# Editing a minibinder against an Aquiflexum lacus sorting domain protein

An exposed β-strand poses a twofold chemical problem. Its backbone offers hydrogen bonds to a partner strand, while its side chains form a shallow surface where greasy, aromatic and charged groups lie close together. A binder has to suit both at once.

The target here was a T9SS type A sorting domain-containing protein from Aquiflexum lacus, possibly a single domain of it, and the binder was a 77-residue minibinder. All structures were predicted, and every effect on binding was estimated from those models without being measured.

Target sequence: REITMYRELPPGEILIYPNPGREESNILVQLSGPGKVEIRIFDATGRLVYEEKEKQEGSFVRNLDLRGLSAGMYQVIVNSGNEVMTGRLVKEE

Starting binder: NRKREYILRRLRKVFEVIEEGWKLIDFSIDEDGIVASVFFLKKKNRLAIIEIEFEPLDEEAREILERILEKIEEEQQ

Backbone model:
Amino acid sequence: REITMYRELPPGEILIYPNPGREESNILVQLSGPGKVEIRIFDATGRLVYEEKEKQEGSFVRNLDLRGLSAGMYQVIVNSGNEVMTGRLVKEE
Amino acid sequence: NRKREYILRRLRKVFEVIEEGWKLIDFSIDEDGIVASVFFLKKKNRLAIIEIEFEPLDEEAREILERILEKIEEEQQ
């Protein structure tokens, strides 16, 4: 039997793809409405390696350039006011 | 081309979602060539994902799949 799965992302979720990523990855952010959005990414030692603040009208995709980052694990935090969304990004060499 | 026909059949849900007004914004194919993830956006505020499991794709079939999805993505720019 052929398998095809379809789903909409629920509000308050992010998805990171490709993950693991090599040269780039994307963050899909499902917002419930417009707002000021802050994206911060921390490396495994807690160092901030990426930061962006921008007003968004709704759900969006952000492309990340990983070429300056060491291979390893990163914590992605998206804050849209009182809503905080998190995800893990793995960078491969 | 039998590989192309197979791939187009497996992409049927992708075409249906596009006809419903979703825009294909990206895709990813795993390293083993078995699962493709296709990402959609509708009206700037709805995100959807299709995951398609294939019989393992050889290199030619993988290139055909990538070319088809890239063309769809380009046409929606």

In the starting model, the binder's third strand paired with the target backbone at Ile3, Met5, Arg7 and Leu9, and its first helix lay over target Glu2, Thr4 and Tyr6. Each variant was compared with the parent, the best design up to that point. Below, residues belong to the binder unless marked as the target's.

## Phe39Trp

Phe39, in the second strand, rested against target Leu15 and Leu28. With tryptophan there, the design ranked about the same, and the edit was not kept. Trp39 made no lasting contact, but Phe40 reached target Leu28, and Lys42 and Asn45 hydrogen-bonded to the backbone of target Ser59. These gains may have offset the loss.

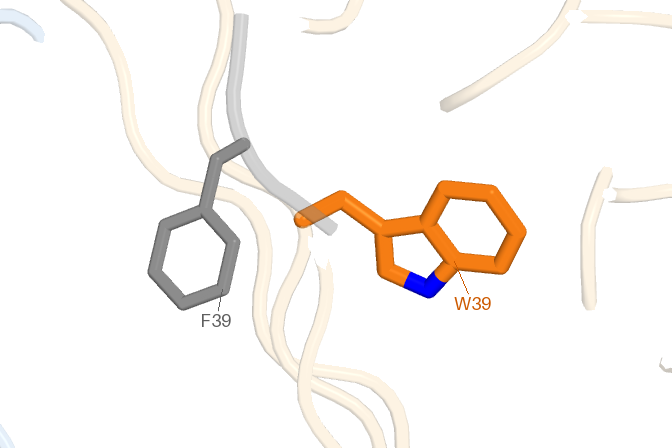
Phe39Trp, with the old binder laid onto the new pose and no target residue near enough to draw; close-ups show old side chains in gray, new ones in orange and target residues in blue. Each close-up shows one of several predicted models, with close polar atoms joined by dashes; the text follows the consensus of the predictions, so the two can differ.

## Lys13Pro, Phe39Thr, Ile50Val and Arg62Lys

Lys13 lay against target Thr4 and Tyr6, Phe39 against target Leu15 and Leu28, and Ile50 against target Tyr6. Arg62 had no regular partner. Predicted binding was weaker, and no reliable pose emerged. Shrinking two hydrophobic side chains may have removed useful packing, though no single edit can be blamed.

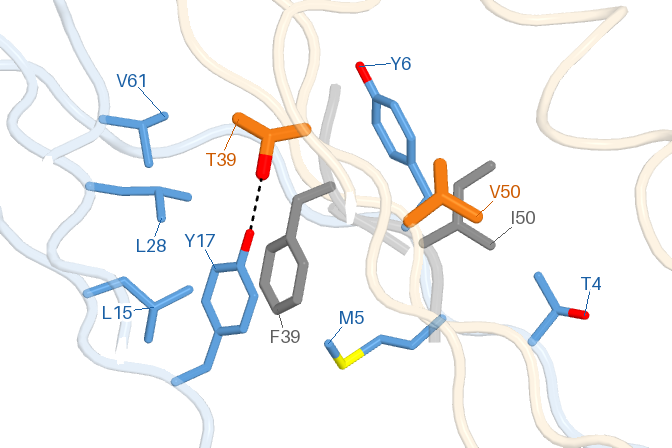
Phe39Thr and Ile50Val, with target Tyr6, Leu15, Tyr17 and Leu28.

## Arg10Thr, Asp26Asn, Asn45Ser and Glu51Asp

Arg10 formed a salt bridge with target Glu2 and hydrogen bonds to target Thr4 and the Ile3 backbone. Asp26 touched target Tyr17, while the backbones of Asn45 and Glu51 bonded to target Ser59 and Met5, respectively. This variant ranked lower and could not be placed with confidence. One possible cause is that threonine lacks arginine's reach and charge.

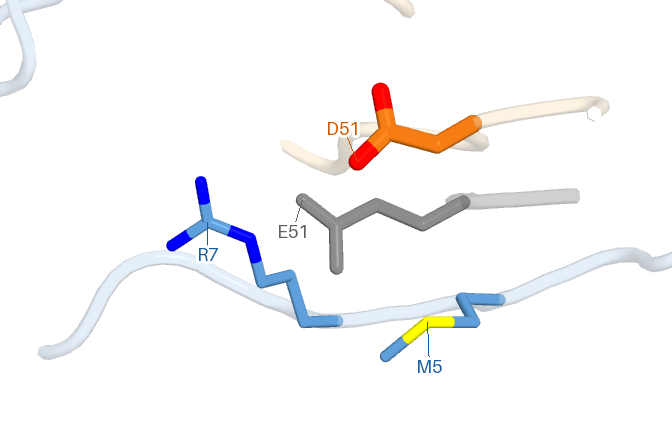
Glu51Asp beside target Met5 and Arg7.

## Ser28Met

Ser28, in the first strand, only grazed target Pro18. The calculation favored methionine, and this variant became the parent. Met28 packed against target Tyr17 and Pro18, probably because its long, flexible, nonpolar chain could cover rings that serine hardly reached. Lys44 also gained a salt bridge to target Glu57, and Asn45 a hydrogen bond to the backbone of target Ser32.

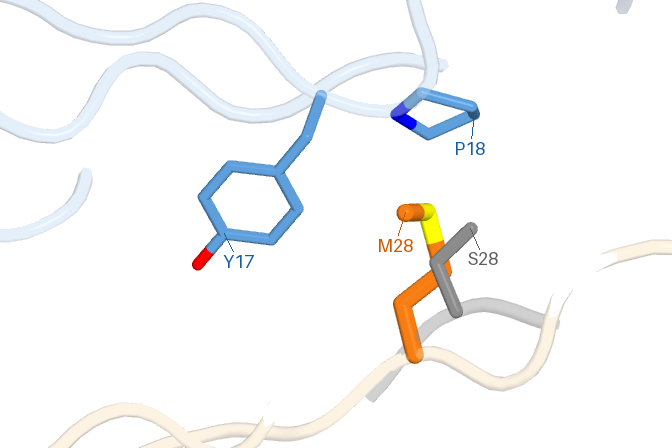
Ser28Met beside target Tyr17 and Pro18.

## Ala48Leu

Ala48, in the pairing strand, touched target Tyr6. Leucine left predicted binding essentially unchanged and was not adopted. It met the same ring, but Val17 lost target Tyr6, Trp22 lost target Glu8, and the Lys44 salt bridge disappeared. The added bulk may simply have traded one contact for another.

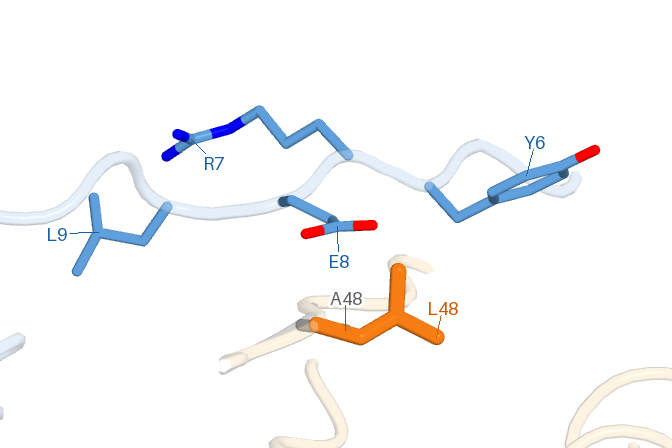
Ala48Leu with target Tyr6, Arg7, Glu8 and Leu9.

## Glu19Lys

Glu19, in the first helix, had no steady partner on the target. Reversing its charge had a neutral predicted effect, so the parent stayed. Lys19 likewise made no contact. The Lys44 salt bridge vanished again, suggesting that it contributed little.

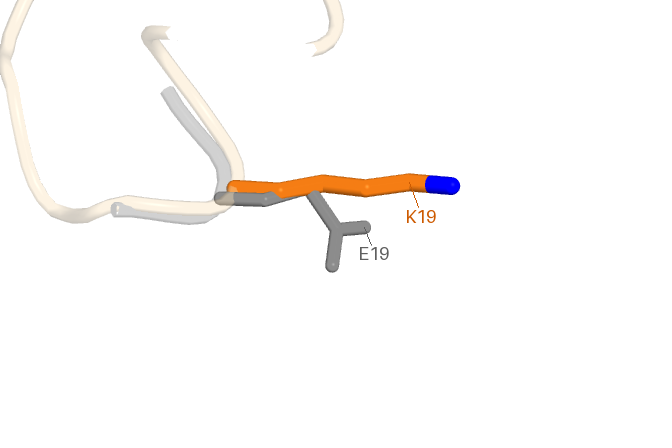
Glu19Lys, with no target residue close enough to draw.

## Ile25Val, Asp26Asn and Ile50Arg

Ile25 brushed target Leu28 and Val61, Asp26 hydrogen-bonded to target Tyr17 and Asn26, and Ile50 leaned on target Tyr6. By the model, this variant was far less likely to bind, and it had no dependable pose. Putting a charge into the hydrophobic packing beside target Tyr6 is a plausible cause, but it was not tested alone.

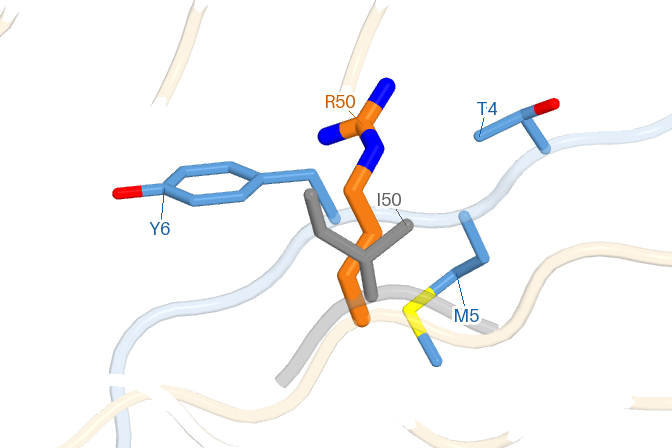
Ile50Arg near target Thr4, Met5 and Tyr6, with the variant laid onto the earlier design's pose.

## Asp26Ala, Leu47Ile and Ile50Pro

Asp26 bonded to target Tyr17 and Asn26, and Ile50 touched target Tyr6. Leu47 paired with the backbone of target Leu9 and nestled among target Leu9, Leu28, Gln30 and Ser59. Predicted binding was much weaker, with no trustworthy pose. Proline lacks a backbone NH and fits poorly within a strand, so it may have disturbed the pairing, alongside any cost of the other edits.

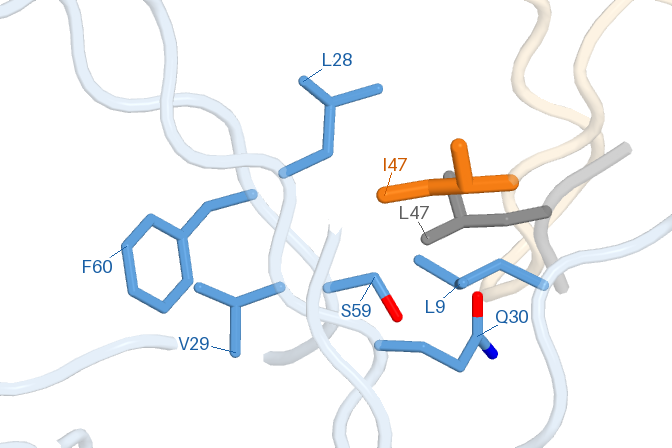
Leu47Ile among target Leu9, Leu28, Val29, Gln30 and Ser59.

## Lys13Pro, Asp26Arg and Ile49Leu

Lys13 lay on target Thr4 and Tyr6, and Asp26 bonded to target Tyr17 and Asn26. Ile49 paired with the backbone of target Arg7 and touched target Leu9. The combination ranked higher and became the parent.

Arg26 formed a salt bridge with target Glu24, hydrogen-bonded to target Asn26 and lay against target Asn63. Leu49 kept its backbone pairing and met target Tyr17, while Pro13 retained target Thr4. Met28 shifted from target Tyr17 toward Glu24, and Ser37 gained a hydrogen bond to that tyrosine. A positive charge near target Glu24 makes chemical sense, but the credit belongs to the set.

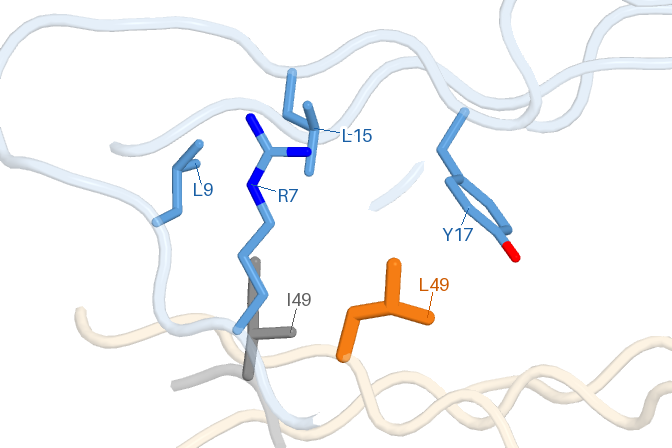
Ile49Leu with target Arg7, Leu9, Leu15 and Tyr17.

## Asp30Glu

Asp30, in the first strand, made no sustained contact. Lengthening it had a negative predicted effect. Glu30 also found no partner, and Glu51 newly touched target Met5. These contacts do not explain the drop.

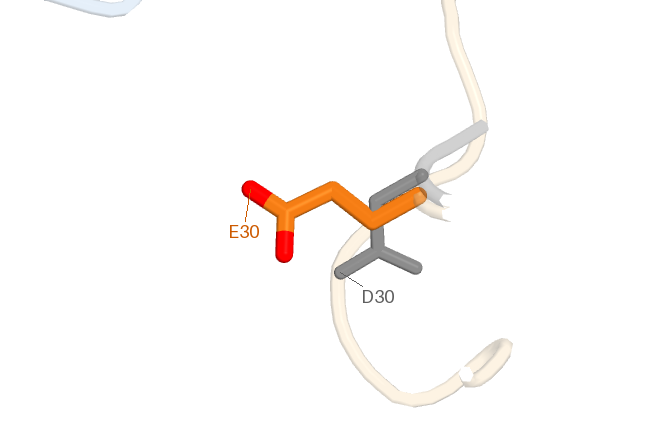
Asp30Glu, with no target residue within drawing range.

## Arg46Lys, Leu47Glu and Leu49Ile

Arg46 formed a salt bridge with target Glu8. Leu47 sat among target Leu9, Leu28, Val29 and Ser59, and Leu49 touched target Tyr17. The calculation strongly disfavored this set and settled on no convincing pose. Earlier parents had tolerated Ile49, and lysine preserves arginine's charge, so the likeliest cause is a carboxylate forced into the largely nonpolar site at position 47.

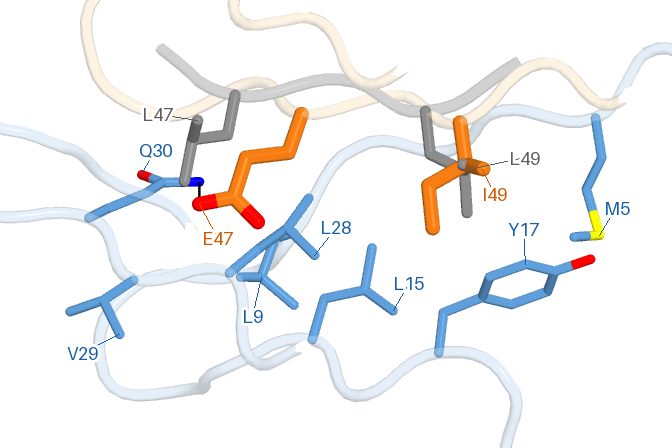
Leu47Glu and Leu49Ile, with target Leu9, Leu15, Tyr17, Leu28 and Val29.

## Phe54Leu

Phe54, in the third strand, did not engage the target. The leucine variant ranked level with the parent and was not retained. Leu54 also made no contact, consistent with a position that matters little to the interface.

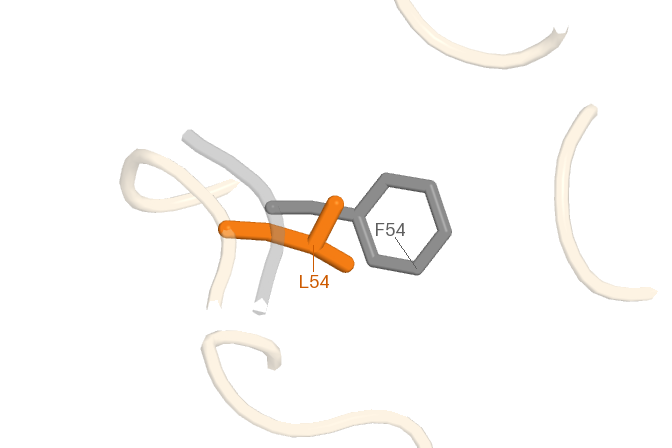
Phe54Leu, with no target residue near enough to show.

## Arg46Asn, Leu47Trp and Ala48Gln

Arg46 paired with the charge of target Glu8, Leu47 filled the site by target Leu9 and Leu28, and Ala48 touched target Tyr6 and Glu8. The variant ranked far lower, and its placement was uncertain. Asparagine cannot form the salt bridge, and tryptophan may be too large for the leucine's site, but their effects cannot be separated.

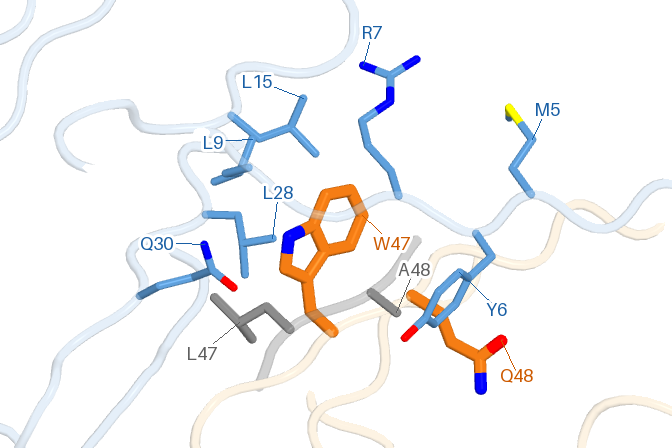
Leu47Trp and Ala48Gln, with target Tyr6, Arg7, Leu9, Leu28 and Gln30.

## Ile50Val

Ile50 packed against target Tyr6. Trimming it to valine weakened predicted binding. Val50 still touched the ring and Glu51 gained target Met5, but Arg10 lost its hydrogen bond to the backbone of target Ile3. Isoleucine's extra carbon probably gives a snugger fit, and its loss may have contributed to the earlier decline when Ile50Val came with other edits.

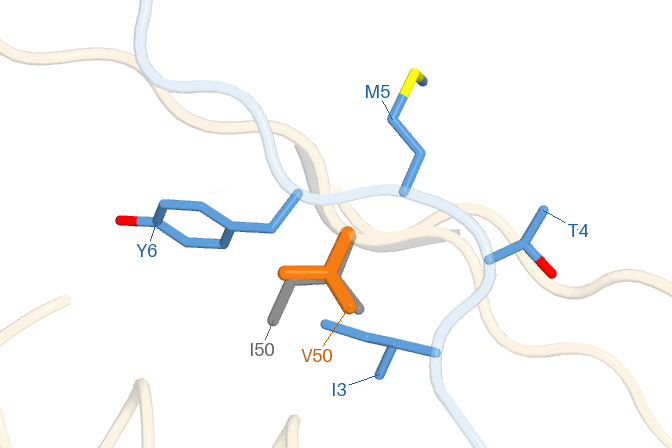
Ile50Val beside target Ile3, Thr4, Met5 and Tyr6.

## Arg26Pro, Lys44Met and Arg46Lys

Arg26 engaged target Glu24, Asn26 and Asn63. Lys44, in a loop, made a backbone hydrogen bond with target Ser59, and Arg46 a salt bridge with target Glu8. The predicted effect was negligible, and the parent stood.

Pro26 and Met44 made no steady contact, and Lys46 only skimmed target Gln30. Phe27 took over target Pro18 and Glu24 from Met28, while Ile29 reached target Tyr17. This repacking may have compensated, and it suggests that neither salt bridge was indispensable.

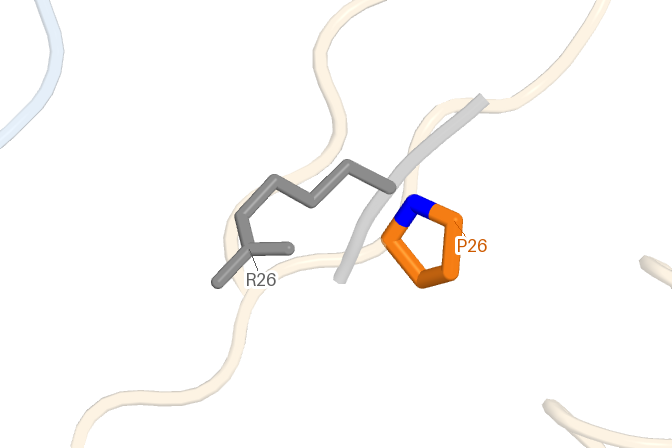
Arg26Pro, with the old binder laid onto the new pose and no target residue close enough to draw.

## Arg26Tyr, Leu49His, Glu51Lys and Glu53Ala

Arg26 reached target Glu24, Asn26 and Asn63. Leu49, Glu51 and Glu53 paired with the target backbone at Arg7, Met5 and Ile3, respectively. Leu49 and Glu51 also contacted target Tyr17, and Glu53 lay against target Ile3. The model judged binding much less likely and offered no credible pose. Lysine near target Arg7 could be repelled, and histidine is more polar than leucine, though neither edit was isolated.

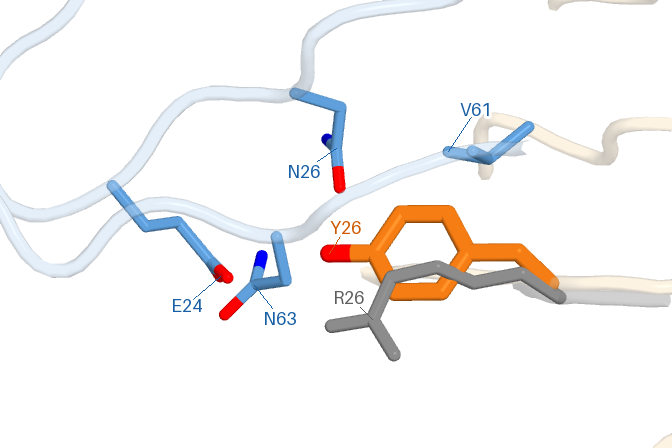
Arg26Tyr near target Glu24, Asn26, Val61 and Asn63, with the variant laid onto the earlier design's pose.

## Val17Leu, Arg26Asn and Asp32Glu

Val17 lightly touched target Tyr6, Arg26 engaged target Glu24, Asn26 and Asn63, and the loop residue Asp32 had no partner. Together, the edits were disfavored by the calculation. Leu17 packed against target Tyr6, Glu32 stayed free, and the binder's Asn26 kept only the hydrogen bond to target Asn26. Arg10 again lost its bond to target Ile3. The lost polar contacts may have mattered here because little new packing replaced them.

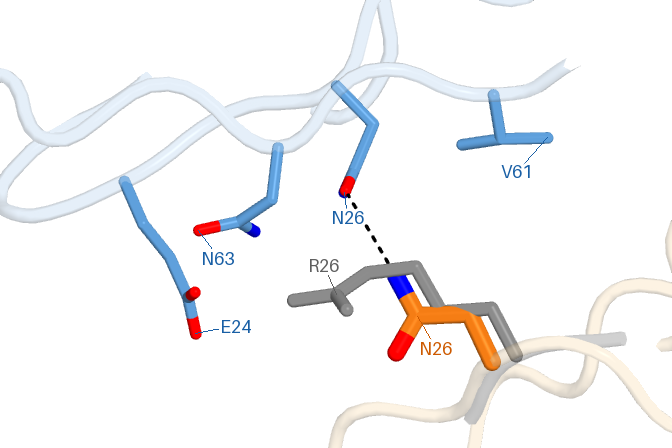
Arg26Asn with target Glu24, Asn26, Val61 and Asn63.

## Ile25Leu, Lys44Leu, Ala48Leu and Arg67Glu

Ile25 touched target Val61, Lys44 bonded through its backbone to target Ser59, and Ala48 met target Tyr6 and Glu8. Arg67, in the second helix, had no steady contact. Predicted binding was stronger, making this variant the parent.

Leu25 kept target Val61 and Leu48 kept target Tyr6, while Leu44 and Glu67 made no lasting contact. Met28 left target Pro18 and Glu24 for Tyr17, where Ala36 joined it. Val38 reached target Leu28, and Trp22 lost target Glu8. The binder's sheet seems to have settled more closely onto these hydrophobic target residues. Ala48Leu alone had been neutral in an earlier parent, so it cannot simply be given the credit.

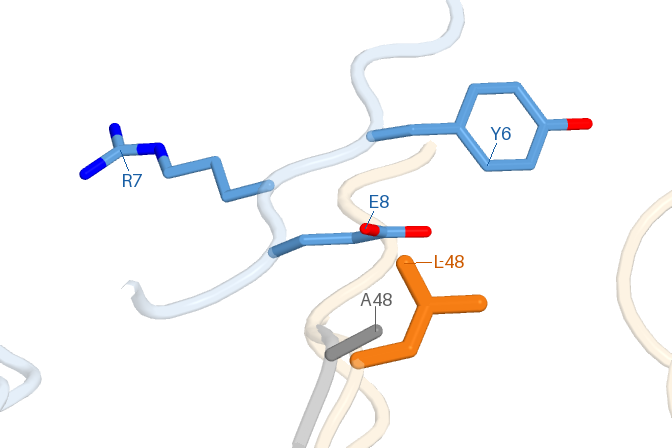
Ala48Leu beside target Tyr6, Arg7 and Glu8.

## Val38Trp

Val38, in the second strand, packed against target Leu28. The tryptophan variant ranked lower. Trp38 held no steady contact, Met28 and Ala36 left target Tyr17, and Phe40 left target Ser59. Met28 returned to target Pro18 and Glu24, and Pro13 gained target Tyr6. The large ring probably did not fit where valine had, shifting the sheet.

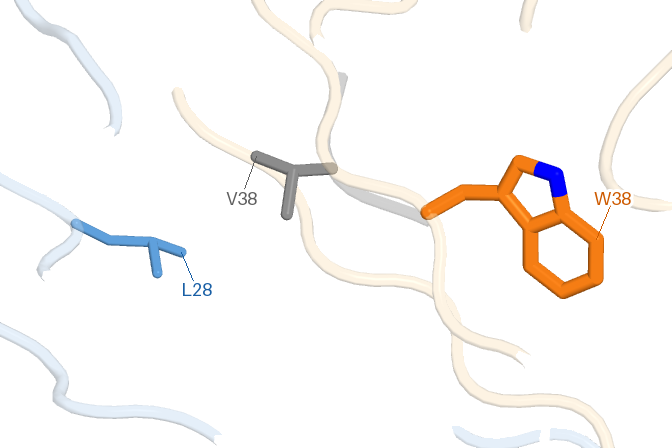
Val38Trp beside target Leu28.

## The final design and what the target asks for

The best design carried Lys13Pro, Ile25Leu, Asp26Arg, Ser28Met, Lys44Leu, Ala48Leu, Ile49Leu and Arg67Glu. It ranked far above the start, and its interface was predicted with confidence.

Final binder: NRKREYILRRLRPVFEVIEEGWKLLRFMIDEDGIVASVFFLKKLNRLLLIEIEFEPLDEEAREILEEILEKIEEEQQ

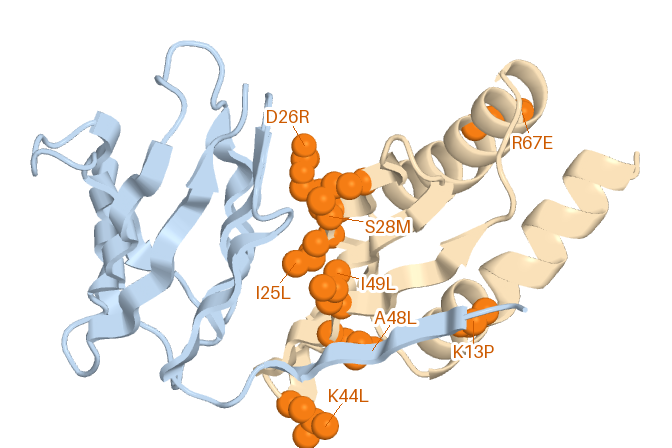
The whole final complex, with the target in pale blue, the binder in pale orange and side chains that differ from the start as orange spheres.

The predictions favor an intact pairing strand, with binder positions 49, 51 and 53 bonded to the backbone of target Arg7, Met5 and Ile3. Along that strand they favor medium-sized aliphatic side chains: Leu47 by target Leu28 and Val29, Leu49 by target Arg7 and Tyr17, and Ile50 on target Tyr6, where position 48 accepted alanine or leucine. On the neighboring strands, methionine at 28 and compact valine at 38 suited target Tyr17 and Leu28, respectively.

Polar partners completed the modelled interface. Arg9 and Arg10 met target Glu2, Arg46 met target Glu8, Glu51 met target Arg7 and Tyr17, and Asn45 bonded around target Gln30 and Ser59. Arg26 lay by target Asn26 and Asn63, though one repacked variant managed without it.

The clearest things to avoid, by the predictions, are shrinking Ile50, enlarging Val38 to tryptophan and, for no evident reason, lengthening Asp30. Proline or a charge at position 50, and any replacement of Leu47, also look risky, although those edits appeared only in combinations.